# Mutating an antibody Fv against bacterial ribosomal protein bS16

Target, small ribosomal subunit protein bS16: MLKIKLTRIGRKGQPQYRIVVSEARTKRDTKVNDTLGFYNPLGAKSVFDLDKTKYNAWLAKGAKPTETIRKLALSTKTK

Starting Fv, numbered sequentially along each chain: VH: QVQLVQSGAEVKKPGASVKVSCKAFGYTFTNSYIHWVRQAPGQGLEWVGWIYAKSGDTNYAQKFQGRVTMTRDTSISTAYMELSRLRSDDTAVYYCARIREGHSGLDIWGQGTMVTVSS VL: DIQMTQSPSSVSASVGDRVTIACRASESIVDAVNWYQQRPGKAPQLLIYAARNLHSGVPSRFSGSGSGTDFTLTINSLQPEDFATYYCQQFILYPWTFGGGTKLEIK

In silico complex, binder last:
Amino acid sequence: MLKIKLTRIGRKGQPQYRIVVSEARTKRDTKVNDTLGFYNPLGAKSVFDLDKTKYNAWLAKGAKPTETIRKLALSTKTK
Amino acid sequence: QVQLVQSGAEVKKPGASVKVSCKAFGYTFTNSYIHWVRQAPGQGLEWVGWIYAKSGDTNYAQKFQGRVTMTRDTSISTAYMELSRLRSDDTAVYYCARIREGHSGLDIWGQGTMVTVSS
Amino acid sequence: DIQMTQSPSSVSASVGDRVTIACRASESIVDAVNWYQQRPGKAPQLLIYAARNLHSGVPSRFSGSGSGTDFTLTINSLQPEDFATYYCQQFILYPWTFGGGTKLEIK
């Protein structure tokens, strides 16, 4: 099952996140199928930068967003 | 030495407002966020919101939207939280705490300000 | 809002014991959890940031682990000064939320 989720990037103590599509099944190494954007949750400079075209295309292919991603995508739309 | 020093305890009646101050020492105030966290007697911690010291931008928990106002005065490195239309369940210790820009942890906390709301 | 559920709510242990405190998020928060210690009558103090990173000046007997929804704070070789309440806190989504706390009592 393909998932749309956040993965950690950035330095220790300065968390930033990439929005990726990847396999949900347990494997030794999980390959990233696509990168959809970037999320910085911290402060006034917080950014949820999602490629909506890619996101919707992967949804149509059956990829499942985590609840955190789903909430972020909805709040950006309702902004 | 890095520290946050808060104003003293307040006793208020329901319907009143309270304004708590938080003065920063020993670091560049404008490179930080000041968060406000409260703790009712014998209870856990509750996030109220933050102010970005540089810009004055704020973010409030929805629960407090419309009743809380956070401000700052960069010339005296001081942040303020004002809570209006007080009620008895607002009785708590109110903490200010800092996060440095780009970091995730509340690494310096003020000593807390007890706000008691009683008839 | 993301709920942070801590367990146990209290624990009684002896000096020298290993104590483990659990924190569960209601949805995946990746590694976006901090841990705080609050001694009686004092402000909270940061122990662990971003799930596993020890804050400057915190003794090495403290450690954090976990990712996704399940997180753990471990105190190895409990000391008398560790008598406190411990809180987890998520920072992935606003509003930021804390766990209900775990009170650690030294026997």

All structures and mutation effects here were inferred from computational predictions, not measured.

## Step 1: heavy-chain Y52D, light-chain A32L and I92L

The Y52D/A32L/I92L form was predicted to grip the target far less tightly. Originally, light-chain Ile92 had nestled against target Leu6, Tyr17, Tyr39 and Thr68, light-chain Ala32 had grazed Tyr17, and heavy-chain Tyr52 had touched Ala44. The variant could not be placed reliably, leaving the cause unclear.

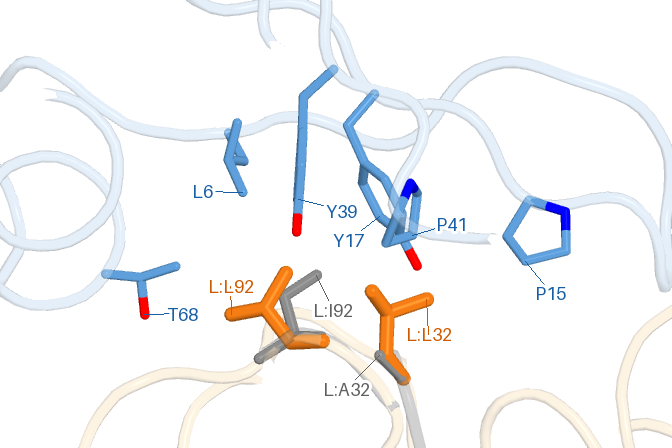
Light-chain I92L and A32L overlaid on the earlier pose near target Leu6, Tyr17 and Tyr39, with old side chains gray, new ones orange and target residues blue. These views use one predicted model apiece and draw its polar contacts as dashes; some don't hold up in repeat predictions, and the text doesn't count them.

## Step 2: heavy-chain D57L and G102Q, light-chain E27H

If tested, D57L/G102Q/E27H should come out about level with the parent sequence, which was retained. Both heavy-chain positions kept their contacts. Light-chain His27 lost the glutamate's hydrogen bonds to target Thr68 and salt bridge to Lys71; removing a negative charge beside Glu67 may have compensated.

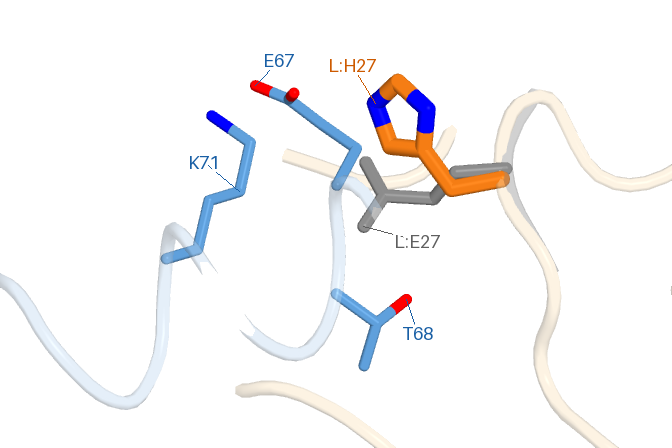
Light-chain E27H beside target Glu67, Thr68 and Lys71.

## Step 3: heavy-chain A53P and I99R, light-chain R52T

Engineered into the parent sequence, A53P/I99R/R52T tightened predicted binding, and all three were carried forward. Unlike the isoleucine, heavy-chain Arg99 reached target Leu42, lying against it and hydrogen-bonding to its backbone. That long donor side chain plausibly explained the gain, since the other two positions made no lasting contact, but it was never tried alone.

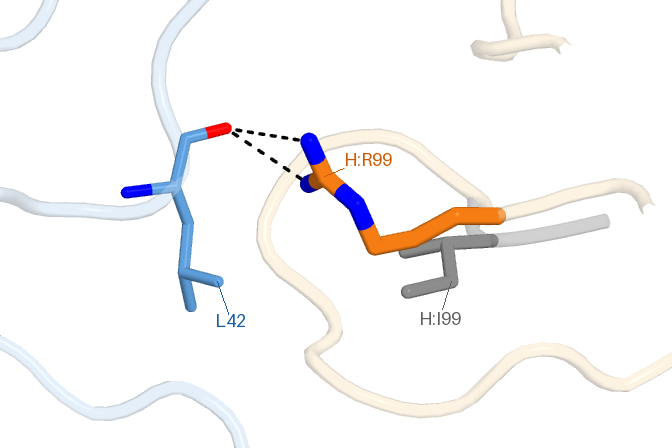
Heavy-chain I99R beside target Leu42.

## Step 4: heavy-chain H103G, light-chain E27V

Introducing H103G/E27V sharply decreased predicted affinity. Heavy-chain Gly103 had no side chain to rest on target Gln14. Light-chain Val27, unable to form the glutamate's polar bonds, left target Thr68 and Lys71 for Leu59 and Ala60.

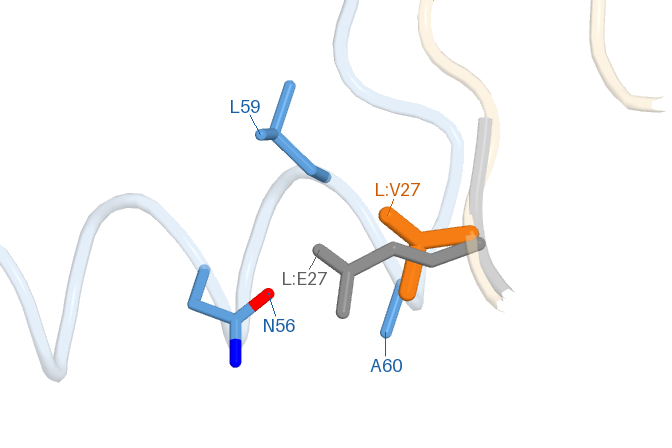
Light-chain E27V near target Leu59 and Ala60, with the old binder overlaid on the new pose.

## Step 5: heavy-chain R99K, light-chain L93W

The R99K/L93W form gripped far less tightly in the model and docked differently. Heavy-chain Lys99 paired with target Asp49 instead of Leu42, while light-chain Trp93 met Gln16 instead of Thr68, Lys71 and Leu72. Tryptophan may have been too bulky for that helical patch.

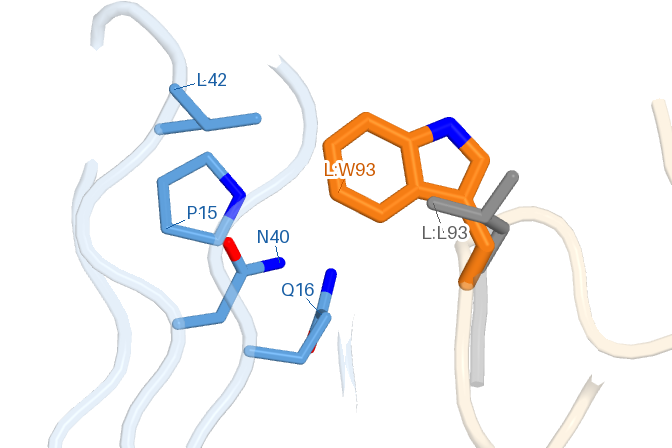
Light-chain L93W near target Gln16, with the old binder overlaid on the new pose.

## Step 6: light-chain T52K, F91Y and I92L

T52K/F91Y/I92L was expected to test behind the parent sequence. Light-chain Lys52 stayed off the target, Tyr91 still covered target Pro15 and Leu42, and Leu92 kept the isoleucine's partners. Neighboring light-chain Leu93 lost target Lys71, but the contacts otherwise explained little.

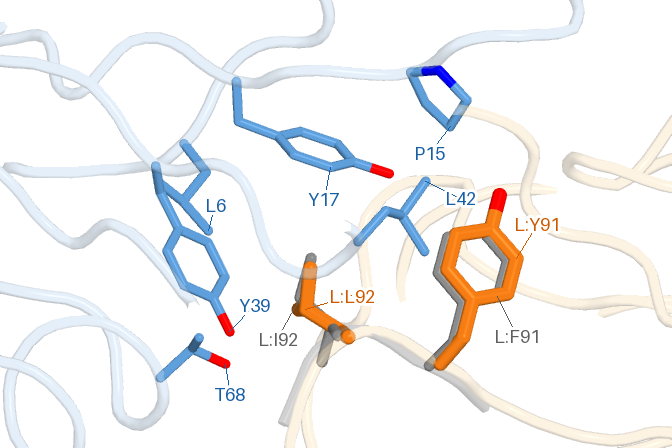
Light-chain I92L and F91Y near target Pro15, Tyr17, Tyr39 and Leu42.

## Step 7: heavy-chain W50Y and R99W

Built into the parent sequence, W50Y/R99W greatly loosened modelled binding. Heavy-chain Tyr50 no longer reached target Ala44. Heavy-chain Trp99 still touched Leu42 but lacked arginine's backbone hydrogen bond. New contacts elsewhere with target Gly43 and Ala44 apparently could not compensate.

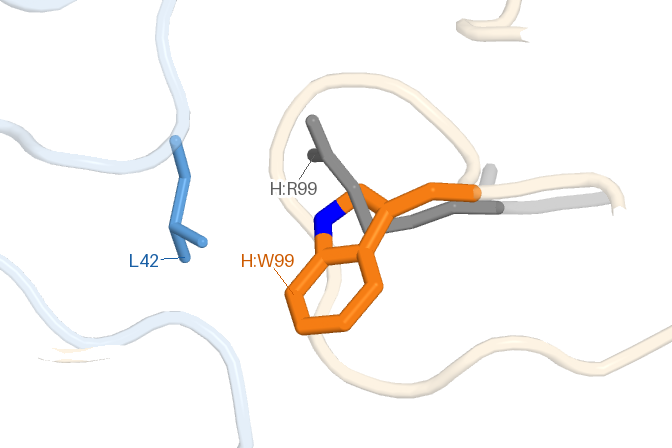
Heavy-chain R99W beside target Leu42.

## Step 8: heavy-chain Y52K and R99Y

Introducing Y52K/R99Y decreased computed affinity. Heavy-chain Lys52 still met target Ala44, and Tyr99 kept both interactions with Leu42. The cost may have been indirect, as heavy-chain His103 and Ser104 slipped off target Gln14 and Leu42, respectively.

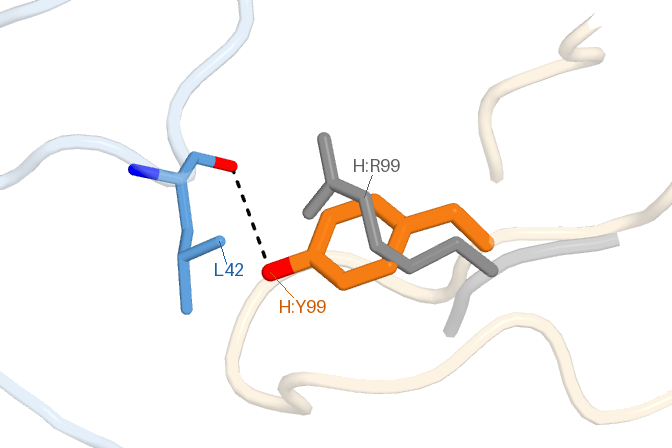
Heavy-chain R99Y beside target Leu42.

## Step 9: heavy-chain S104I, light-chain E27L and Y94L

The S104I/E27L/Y94L form was predicted to grip less tightly. Heavy-chain Ile104 gained a backbone hydrogen bond with target Gly13 and contact with Pro15. However, the light-chain leucines gave up polar bonds to target Thr68 and Lys71 (position 27) and Pro41 (position 94), which probably mattered more.

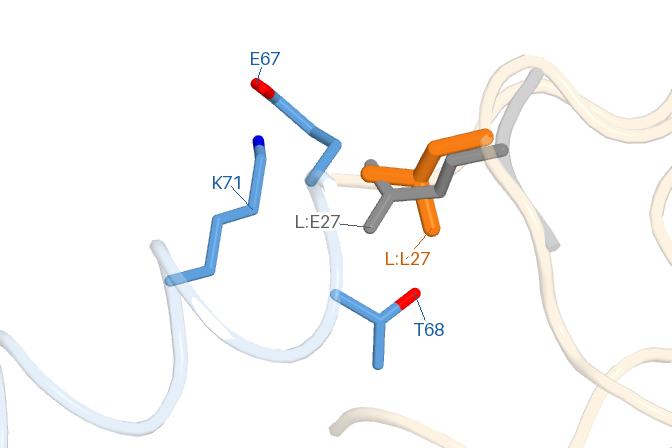
Light-chain E27L beside target Glu67, Thr68 and Lys71.

## Step 10: heavy-chain G102D, light-chain V30Y and L93I

If tested, G102D/V30Y/L93I should trail the parent sequence. Light-chain Tyr30 added a hydrogen bond to the backbone of target Leu6, while heavy-chain Asp102 merely brushed Gln14. Light-chain Ile93 and Ile92 both lost target Thr68, suggesting that branching near the backbone fitted poorly at 93.

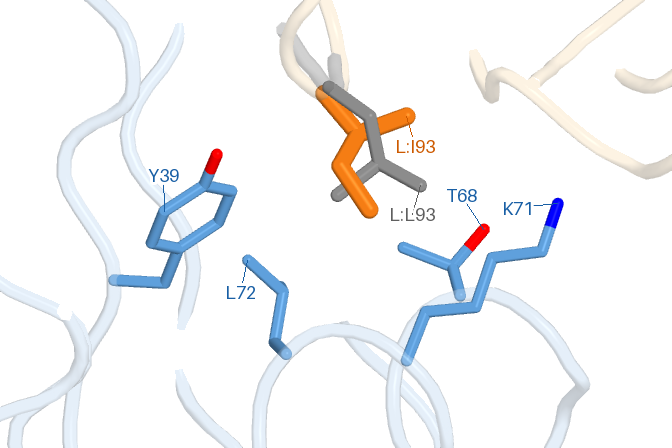
Light-chain L93I near target Thr68, Lys71 and Leu72.

## Step 11: heavy-chain Y52R and G102N, light-chain L93F

Added to the parent sequence, Y52R/G102N/L93F loosened predicted binding. Contacts at the two heavy-chain positions changed little. Light-chain Phe93 traded target Lys71 for Leu6 and Tyr39, and light-chain Glu27 lost its packing against Glu67 and Lys71, hinting at a poorer fit along the helix.

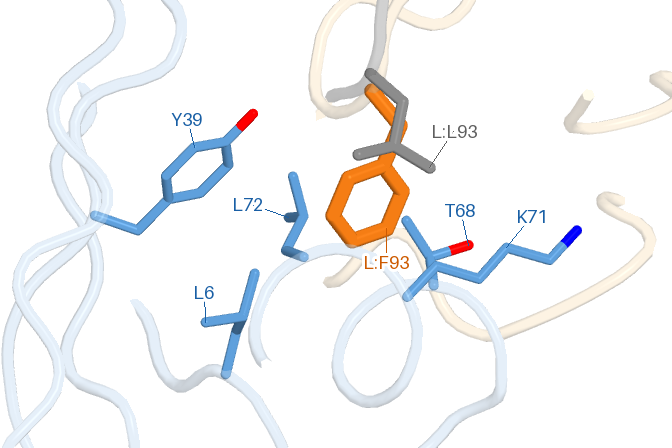
Light-chain L93F near target Leu6, Tyr39, Thr68 and Leu72.

## Step 12: heavy-chain Y33M and S104F, light-chain N53W

Introducing Y33M/S104F/N53W greatly decreased expected affinity. Heavy-chain Phe104 added contacts with target Gly13 and Pro15, and light-chain Trp53 stayed on Lys12. But heavy-chain Met33, lacking a hydroxyl, lost the hydrogen bond to target Ala44, along with the Gly43 contact. Light-chain Tyr94 also lost its bond to Pro41.

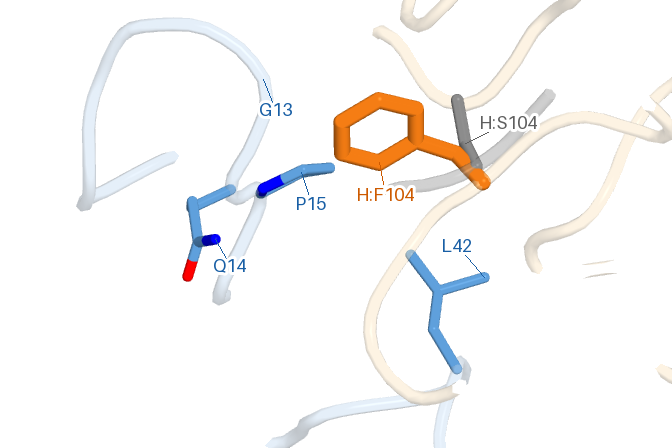
Heavy-chain S104F near target Gly13, Pro15 and Leu42.

## Step 13: heavy-chain S104Y, light-chain E27N and F91M

The S104Y/E27N/F91M form had a far weaker computed grip. Heavy-chain Tyr104 gained hydrogen bonds to target Gly13 and Tyr17. Light-chain Asn27, however, lost Thr68 and held Lys71 by only a hydrogen bond. Light-chain Met91 barely reached the target, suggesting that Pro15 and Leu42 suited a flat ring better.

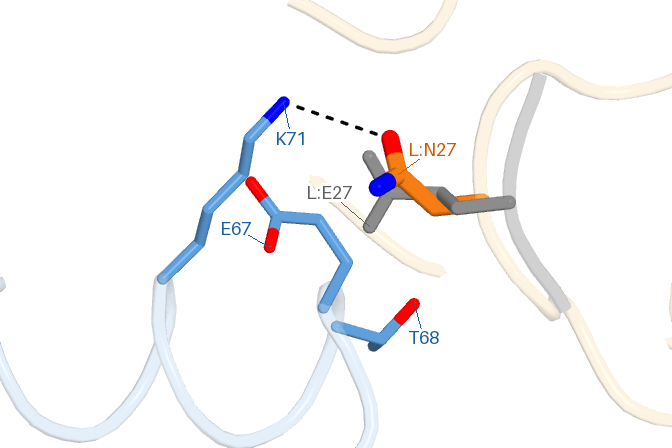
Light-chain E27N beside target Glu67, Thr68 and Lys71.

## Step 14: heavy-chain W50L and H103Y

W50L/H103Y was expected to test ahead of the parent sequence, and both mutations were carried forward. Heavy-chain Tyr103, longer than histidine, spanned target Gly13 and Gln14 and hydrogen-bonded to the latter. Heavy-chain Leu50 kept the Ala44 contact.

Nearby, heavy-chain Asn59 replaced Tyr33 in bonding to the backbone of target Ala44, and light-chain Tyr94 bonded to Gly43, although heavy-chain Tyr52 and Ser104 lost their packing. Either mutation could have driven the gain.

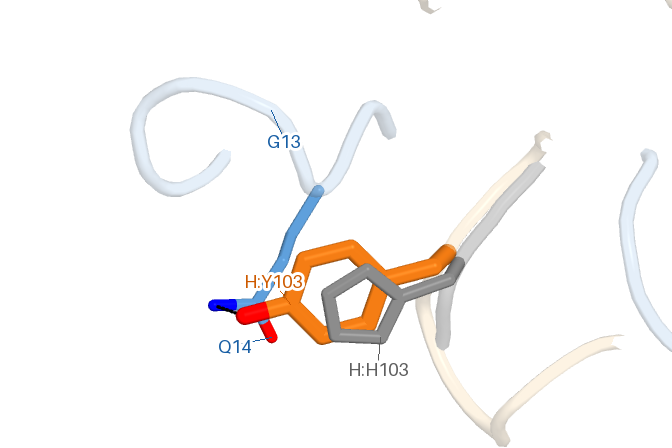
Heavy-chain H103Y beside target Gly13 and Gln14.

## Step 15: heavy-chain L50T, light-chain E27F and L93F

Engineered into the new parent sequence, L50T/E27F/L93F loosened modelled binding. Heavy-chain Thr50 still touched target Ala44, and light-chain Phe93 added Lys71. Light-chain Phe27 lay against the helix without the bonds to target Thr68 and Lys71, a possible cost, although step 2 had tolerated their loss.

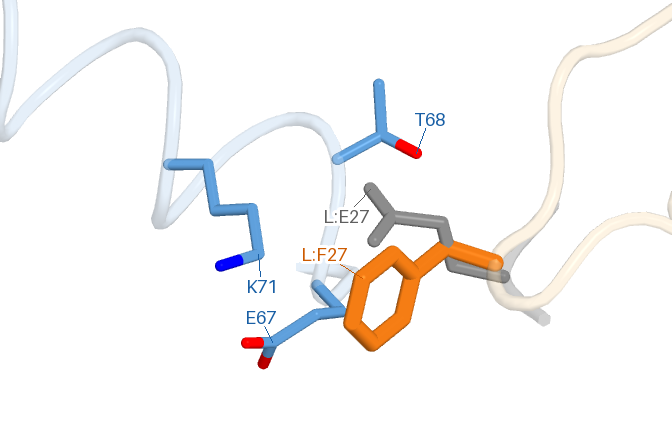
Light-chain E27F beside target Glu67, Thr68 and Lys71.

## The resulting design and what bS16 wants

The best design came from step 14 and was predicted to bind far better than the start, with a confidently modelled interface. It carried heavy-chain W50L, A53P, I99R and H103Y, plus light-chain R52T.

Final sequence: VH: QVQLVQSGAEVKKPGASVKVSCKAFGYTFTNSYIHWVRQAPGQGLEWVGLIYPKSGDTNYAQKFQGRVTMTRDTSISTAYMELSRLRSDDTAVYYCARRREGYSGLDIWGQGTMVTVSS VL: DIQMTQSPSSVSASVGDRVTIACRASESIVDAVNWYQQRPGKAPQLLIYAATNLHSGVPSRFSGSGSGTDFTLTINSLQPEDFATYYCQQFILYPWTFGGGTKLEIK

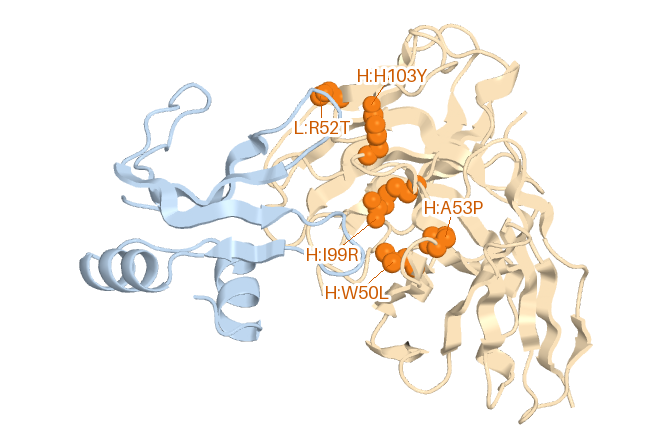
The final complex, with the target pale blue, the binder pale orange and mutated side chains as orange spheres.

In the light chain, the predictions favored a hydrophobic center: Phe91 on target Pro15 and Leu42, Val30 and Ile92 on Leu6 and Tyr17, and Leu93 on Thr68 and Leu72. Around it, acidic light-chain Glu27 and Asp31 paired with target Lys71 and Arg8.

They also favored hydrogen-bond donors facing the target's Pro41–Ala44 backbone (light-chain Tyr94, heavy-chain Asn59 and Arg99), with heavy-chain Tyr33 against that loop and Tyr103 on target Gln14.

They disfavored variants that replaced heavy-chain Arg99, enlarged heavy-chain Ser104, put aromatics at light-chain 93 or made light-chain 27 hydrophobic, though each change came with other mutations. Extra packing generally did not rescue variants that lost polar bonds.